The target is a DUF3303 domain-containing protein from Actinomycetes.

Target sequence: MPLFMVIEHYVHGARVVYERFAAQGRMLPDGVSFIDSWIVDEPEPRTCYQLMRAPDREALDLWISRWSDVMDVECFPVIDSATAQSRRSPASAGDA

Starting binder sequence: QFFGERFLSPAAKEFIEAAREVIKKKGMSAKEYVEQFKANPNQYKGFGKADLASEVLQELLEEQ

A model of the two together, with the target as the first chain:
């Protein structure tokens, strides 16, 4: 199942995001799962890198739509290093 | 107490404040809220990583 990196920019502050998360969880649609996330280490939480699994971009966009009013989101497909090595460098094949 | 406070990131502190408001508005106990985390790991996974979850949940329970 495909992996996506999601970059969350808390352009309206983290509080509104965390209140929704605290009240409703991640609101993951069927087939979309959270794997891990990393918040940029700075005095205010403003930028989060989030690894997610989804069957396709359209399913992930459903999840993004539940959050796009409180954050700006970038999203792109990713593969782990082991997969990249076995595929003979799809990363060097000109992802753009 | 001292170890717990040193590992609370700005993100964890912000979430704890948000969670306290949600608990208050819903009229539930901190214990009931914490059990929600344990019961719904897919929706709360990631924030509940072993070390962070323990410190965050402990902080919420101490503030009820």
């Amino acid at each position: 199942m495909p992996l996506f990196m999601v970059i969350e920019h808390y352009v309206h502050g983290a509080r509104v995001v965390y209140e929704r998360f605290a009240a409703q969880g991640r609101m993951l649609p069927d087939g979309v799962s959270f794997i891990d996330s990393w918040i940029v280490d700075e005095p205010e939480p403003r930028t989060c890198y989030q690894l997610m699994r989804a069957p396709d971009r359209e399913a992930l966009d459903l999840w993004i739509s539940r959050w796009s009013d409180v954050m700006d989101v970038e999203c792109f497909p990713v593969i782990d290093s082991a997969t990249a090595q076995s595929r003979r460098s799809p990363a060097s094949a000109g992802d753009a | 107490q001292f170890f717990g406070e040193r590992f609370l990131s700005p993100a964890a502190k912000e979430f704890i404040e948000a969670a306290r408001e949600v608990i208050k508005k819903k009229g539930m106990s901190a214990k009931e809220y914490v059990e929600q985390f344990k019961a719904n790991p897919n929706q709360y996974k990631g924030f509940g990583k072993a070390d962070l979850a323990s410190e965050v949940l402990q902080e919420l329970l101490e503030e009820q």

All structures and changes in binding described here come from prediction, not from experiment.

## Design 1: A19Y, Q43I and G46L

With binder mutations A19Y, Q43I and G46L, predicted affinity falls sharply, and the starting design remains the running best. The complex cannot be modelled reliably, so the new contacts are unknown. Binder Q43 originally hydrogen-bonds to the backbone of target R26, M27 and L28, which an isoleucine side chain cannot do. A19 and G46 only graze the target and may lack room for larger residues.

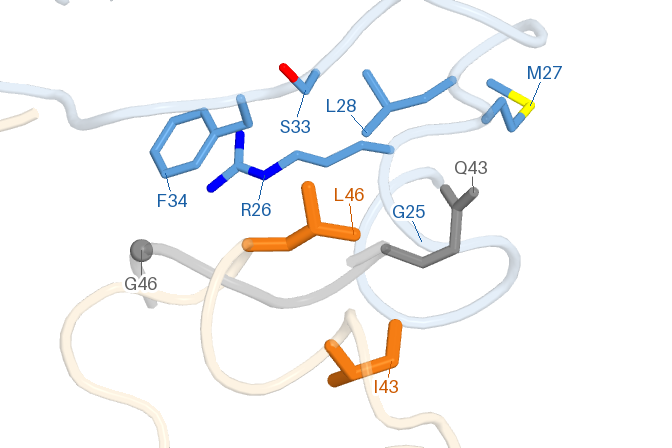
Q43I and G46L, laid onto the earlier pose near target R26, M27, L28 and F34, with old side chains gray, new ones orange and target residues blue. Each close-up shows one of several predicted models, with close polar atoms joined by dashes; the description keeps to bonds found in a majority of the models.

## Design 2: E14P, A19V and Y44F

The predicted effect of E14P, A19V and Y44F is negative, and the set is discarded. The binder's placement is uncertain. Before mutation, its E14 lies against target A14, R15 and Y18, and its Y44 against target F21 and G25. Proline lacks a backbone NH and could distort helix 2, although the three mutations cannot be separated.

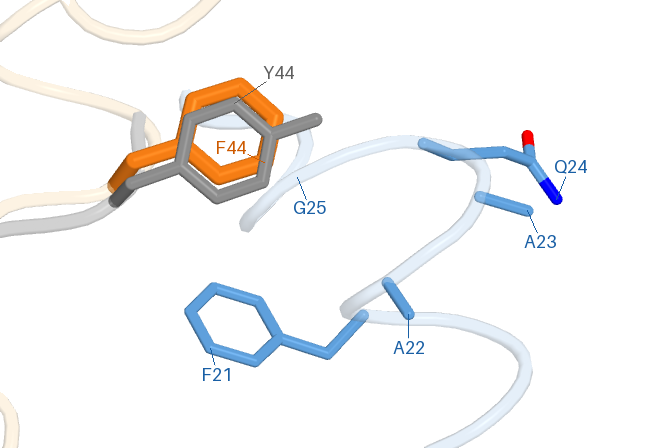
Y44F beside target F21, A22 and G25.

## Design 3: A11N, K26E and Q36E

Combining A11N, K26E and Q36E makes predicted affinity fall steeply, and none is kept. Again no dependable pose emerges. A11N puts a polar group where the binder meets a largely nonpolar patch of target Y18, I39 and P45. K26E removes a lysine that hydrogen-bonds to the backbone of target A23, and Q36E adds charge near target A22. Any of these could contribute.

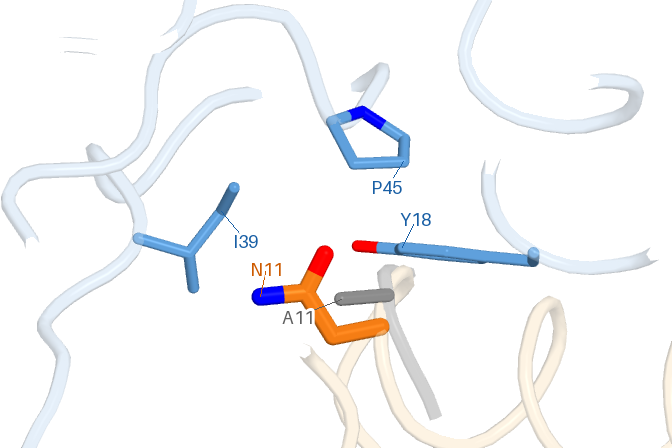
A11N, laid onto the earlier pose, with target Y18, I39 and P45.

## Design 4: I16L, Q36F and Y44F

With I16L, Q36F and Y44F, predicted affinity rises, and this design becomes the running best. Binder F44 keeps the tyrosine's contacts with target F21 and G25 and adds A22. F36 brushes target A22 and A23, while position 16 stays off the interface. More nonpolar surface around these target alanines may explain the gain, but no single mutation can be credited.

Elsewhere, binder E21 and K25 engage target E19, the latter through a salt bridge. Binder A11, E17 and K26 lose contacts with target P45, R15 and A23, respectively.

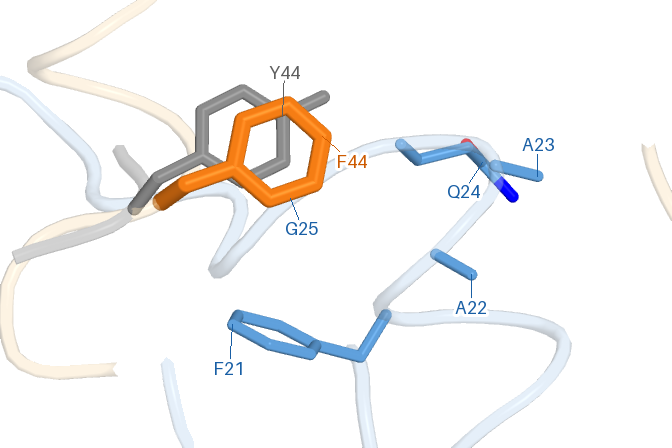
Y44F with target F21, A22, A23 and G25.

## Design 5: E17D

E17D leaves predicted affinity essentially unchanged and is not adopted. In the running best, binder E17 only skims target R15, and the shorter aspartate makes no lasting contact. So marginal an interaction apparently contributes little.

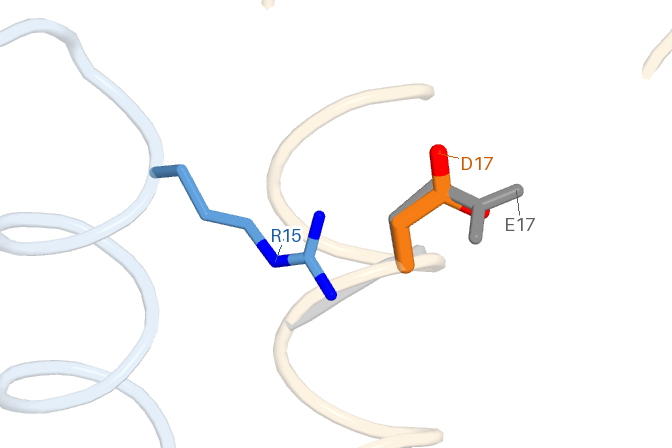
E17D near target R15.

## Design 6: S29T and E59I

For S29T and E59I, the predicted effect is positive, and both are carried into a new running best. Neither binder position, one in a loop and the other in helix 4, touches the target consistently before or after mutation. The contacts do not explain the gain.

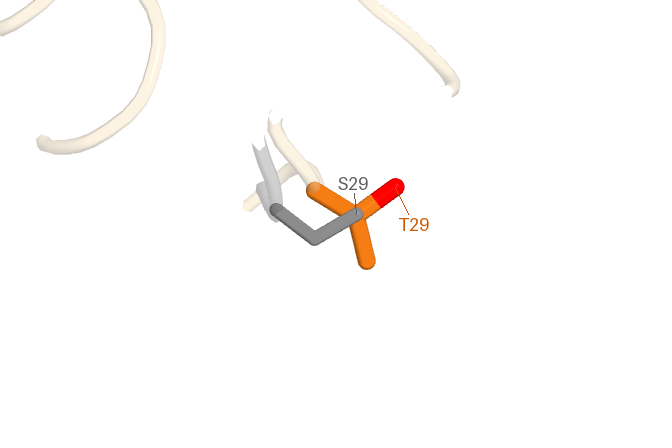
S29T, with no target residue close enough to be drawn.

## Design 7: F36L

F36L alone causes a large fall in predicted affinity, so F36 stays. In the running best, this helix 3 phenylalanine rests against target A23, whereas the leucine variant cannot be placed with confidence. Leucine is also hydrophobic, which suggests that the ring's size or flat shape matters, either against the target or within the binder.

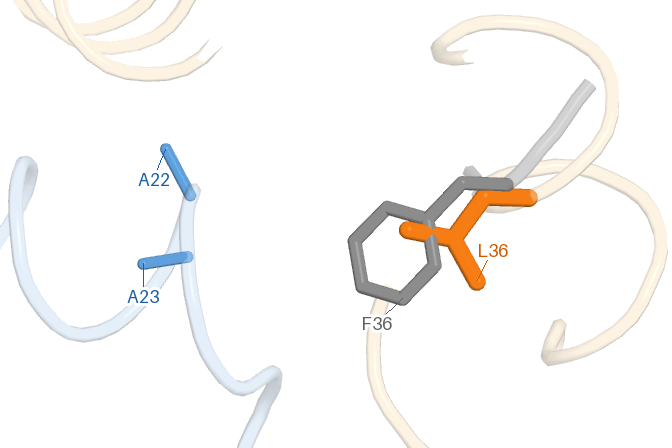
F36L next to target A22 and A23.

## Design 8: A11Q and F44M

Predicted affinity falls with A11Q and F44M, and the running best stands. Binder Q11 keeps the alanine's contact with target Y18, hydrogen-bonds to it and reaches I39, while binder E14 gains target P45. However, M44 retains only target F21 and G25, giving up A22, and the salt bridge from binder K49 to target D36 disappears. Methionine may fit less well than a ring, or glutamine may crowd its site.

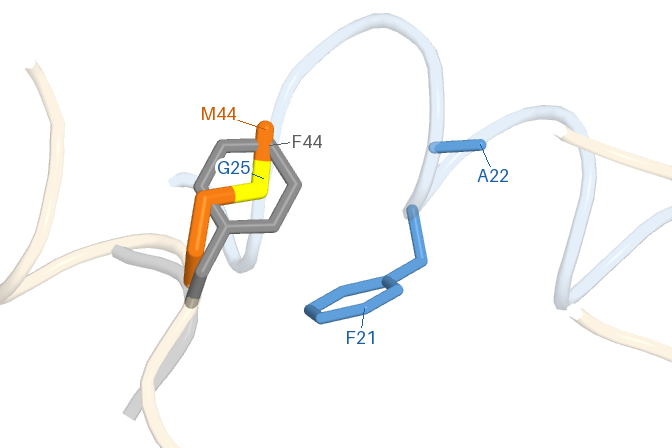
F44M with target F21, A22 and G25.

## Design 9: E14S and F47Y

Together, E14S and F47Y have a neutral predicted effect and are not retained. Binder E14 contacts target A14, R15 and Y18, with a salt bridge and a backbone hydrogen bond to R15. S14 keeps only Y18, which binder A11 no longer engages. Y47 meets target F21 just as the phenylalanine does. Unless the mutations offset each other, the polar bonds to R15 are dispensable and position 47 tolerates a hydroxyl.

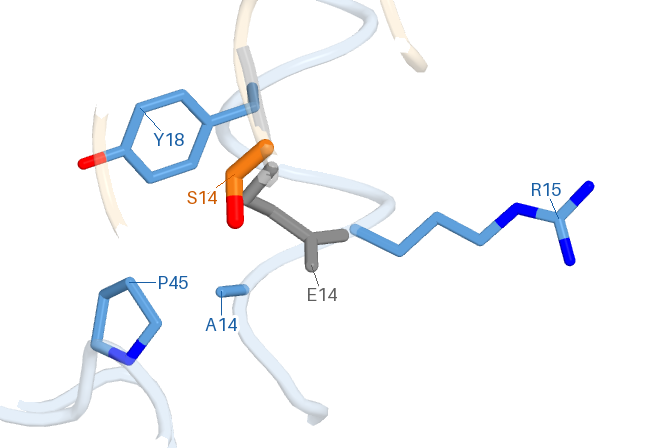
E14S with target A14, R15, Y18 and P45.

## Design 10: E14Y

With E14Y as the only mutation, predicted affinity rises, giving a new running best. Binder Y14 gives up the glutamate's polar bonds to target R15 but still lies against A14, R15 and Y18. It also reaches target E44 and P45 and hydrogen-bonds to E44.

The ring, spanning a target helix and loop, probably buries more surface than glutamate does. The gain comes even though binder A11 and F15 lose contact with target Y18 and the salt bridge from binder K25 to target E19 breaks.

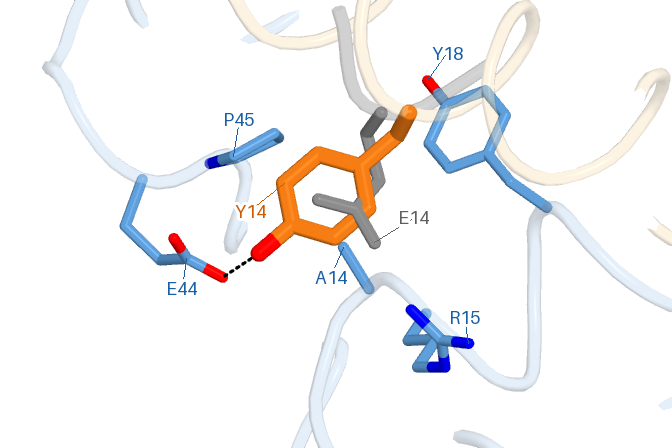
E14Y among target A14, R15, Y18, E44 and P45.

## Design 11: Y14E, Q43F and F44A

The predicted effect of Y14E, Q43F and F44A is strongly negative, and all are dropped. No trustworthy pose results. Y14E undoes the previous gain, but earlier binders dock with glutamate there, so the loop mutations probably add to the damage. F43 has no side-chain amide to offer the backbone of target M27 and L28, and A44 lacks the ring that covers target F21, A22 and G25.

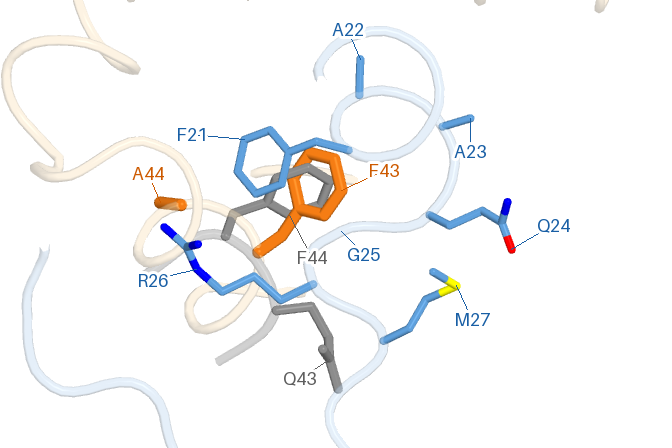
Q43F and F44A, laid onto the earlier pose, with target F21, A22, G25, R26 and M27.

## Design 12: A11L and K49R

Predicted affinity falls a long way with A11L and K49R, leaving the running best in place. Binder L11 presses against target Y18, I39 and P45, which alanine only grazes, but binder P10 loses target P43 and Y14 loses its packing against target E44. The leucine may be wedging helix 2 away from that loop. R49, though still positive, does not maintain the lysine's salt bridge to target D36.

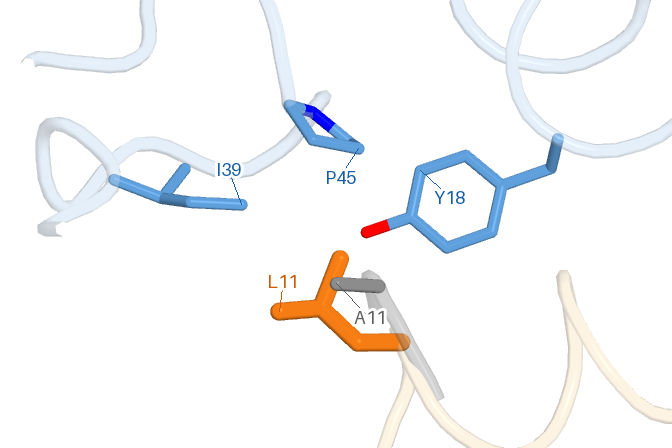
A11L with target Y18, I39 and P45.

## Design 13: A11M, F44Q and F47L

A11M, F44Q and F47L have a large negative predicted effect and are not kept. Like leucine, binder M11 fills out the contact with target Y18, I39 and P45 while P10 loses target P43. Q44 and L47 make no persistent target contact, so both rings that met target F21 are gone.

Binder Y33 also loses packing with target A22, and K45 with target F34. New contacts from binder F37 to target F21 and from E17 to target R15 apparently do not compensate.

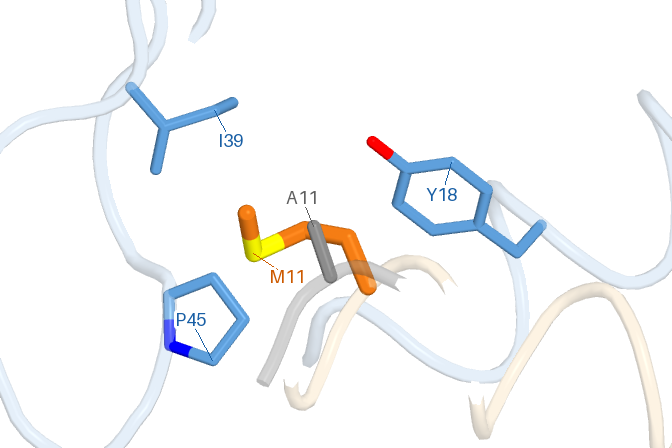
A11M with target Y18, I39 and P45.

## Design 14: E21Q, Q43N and K45S

With E21Q, Q43N and K45S, predicted affinity holds about level, and the running best is unchanged. Binder N43 keeps the backbone-to-backbone hydrogen bond with target R26 but loses the glutamine's contacts with G25, M27 and L28. S45 loses the lysine's bond to target R26 and only brushes F34.

Binder Q21 drops a faint contact with target R15, and A11 regains target Y18. That so many losses cost so little suggests the longer side chains at 43 and 45 are not essential.

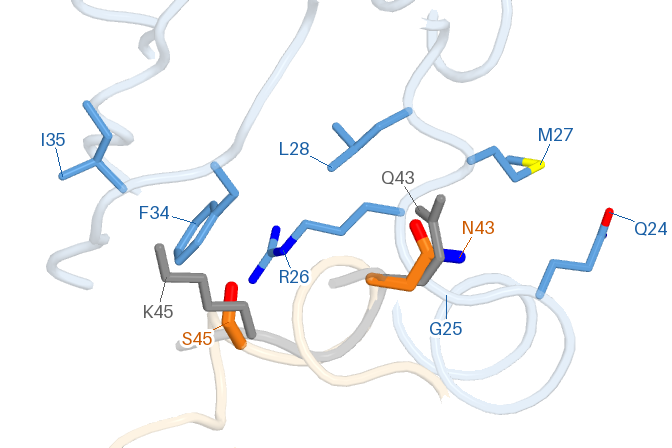
Q43N and K45S beside target G25, R26, M27, L28 and F34.

## Design 15: A11L and Q43N

Pairing A11L with Q43N makes predicted affinity fall markedly, and neither is adopted. Binder L11 again sits against target Y18, I39 and P45, while P10 loses target P43 and Y14 loses packing with target E44 and P45. N43 bonds only to the backbone of target R26. Binder E17, F37 and N42 gain contacts with target R15, F21 and R26, respectively.

Because Q43N is tolerated in design 14, A11L is the likelier cause, although it is never tested alone.

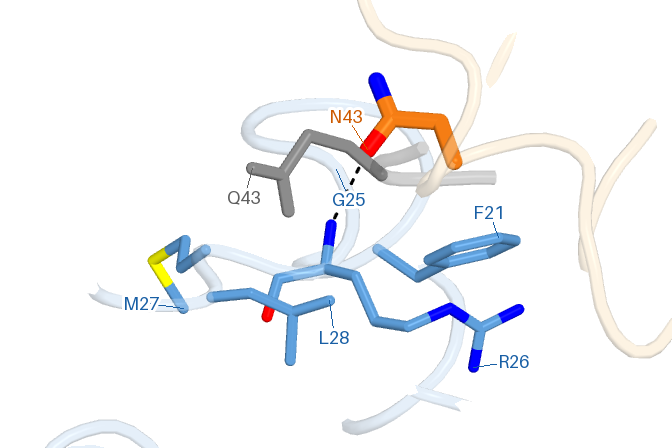
Q43N near target G25, R26, M27 and L28.

## Design 16: P10I and A19W

For P10I and A19W, the predicted effect is strongly negative, and both are discarded. Binder I10 keeps the proline's contact with target P43 but not P45. W19 lies more fully against target A22 than alanine does, and binder E21 gains target E19. However, binder Y14 loses packing with target R15 and E44, and Q43 with target M27. The bulky tryptophan, the loss of proline or both may shift helix 2.

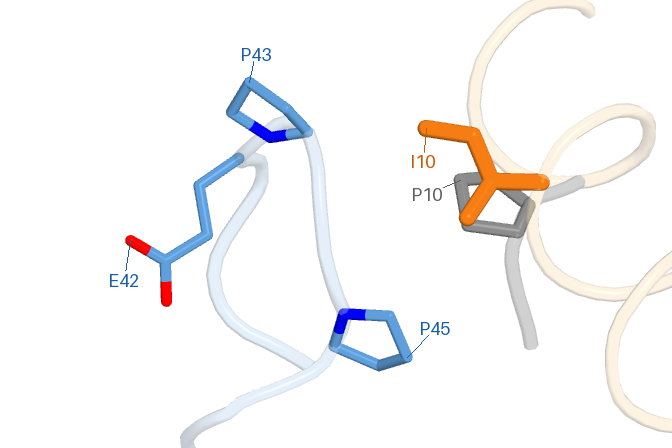
P10I with target E42, P43 and P45.

## The final design and what the target favors

Design 10 is the best overall, with far higher predicted affinity than the start and a confidently modelled interface. It carries E14Y, I16L, S29T, Q36F, Y44F and E59I.

Final binder sequence: QFFGERFLSPAAKYFLEAAREVIKKKGMTAKEYVEFFKANPNQFKGFGKADLASEVLQILLEEQ

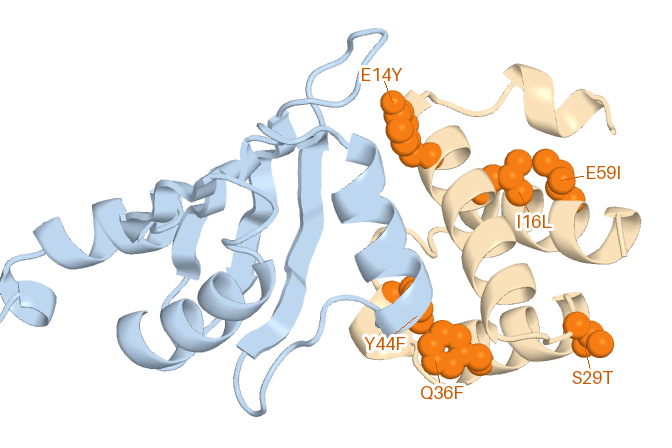
The final complex, with the target pale blue, the binder pale orange and side chains that differ from the start as orange spheres.

The predictions favor aromatic side chains around the target helix that carries Y18, F21, A22 and A23. The best-isolated cases are binder Y14, which links target Y18 to E44 and P45, and F36 against target A23. Binder F15, F44 and F47 surround target F21. Phenylalanine is preferred at 44, and tyrosine appears acceptable at 47.

Binder P10 meets target P43 and P45, while A18, V22 and Y33 complete the cover of the helix. The binder loop hydrogen-bonds to target R26 through its backbone and seems to tolerate shorter polar residues at 43 and 45. Lysine at 49 pairs with target D36, whereas salt bridges to target R15 and E19 appear expendable.

The predictions disfavor enlarging binder A11 or A19, putting hydrophobic residues at 43 and removing the rings at 36, 44 or 47. Except for F36L, these warnings rest on combined mutations. Added bulk at 11 and 19 can create local contacts, but every design that has it is predicted to bind more weakly.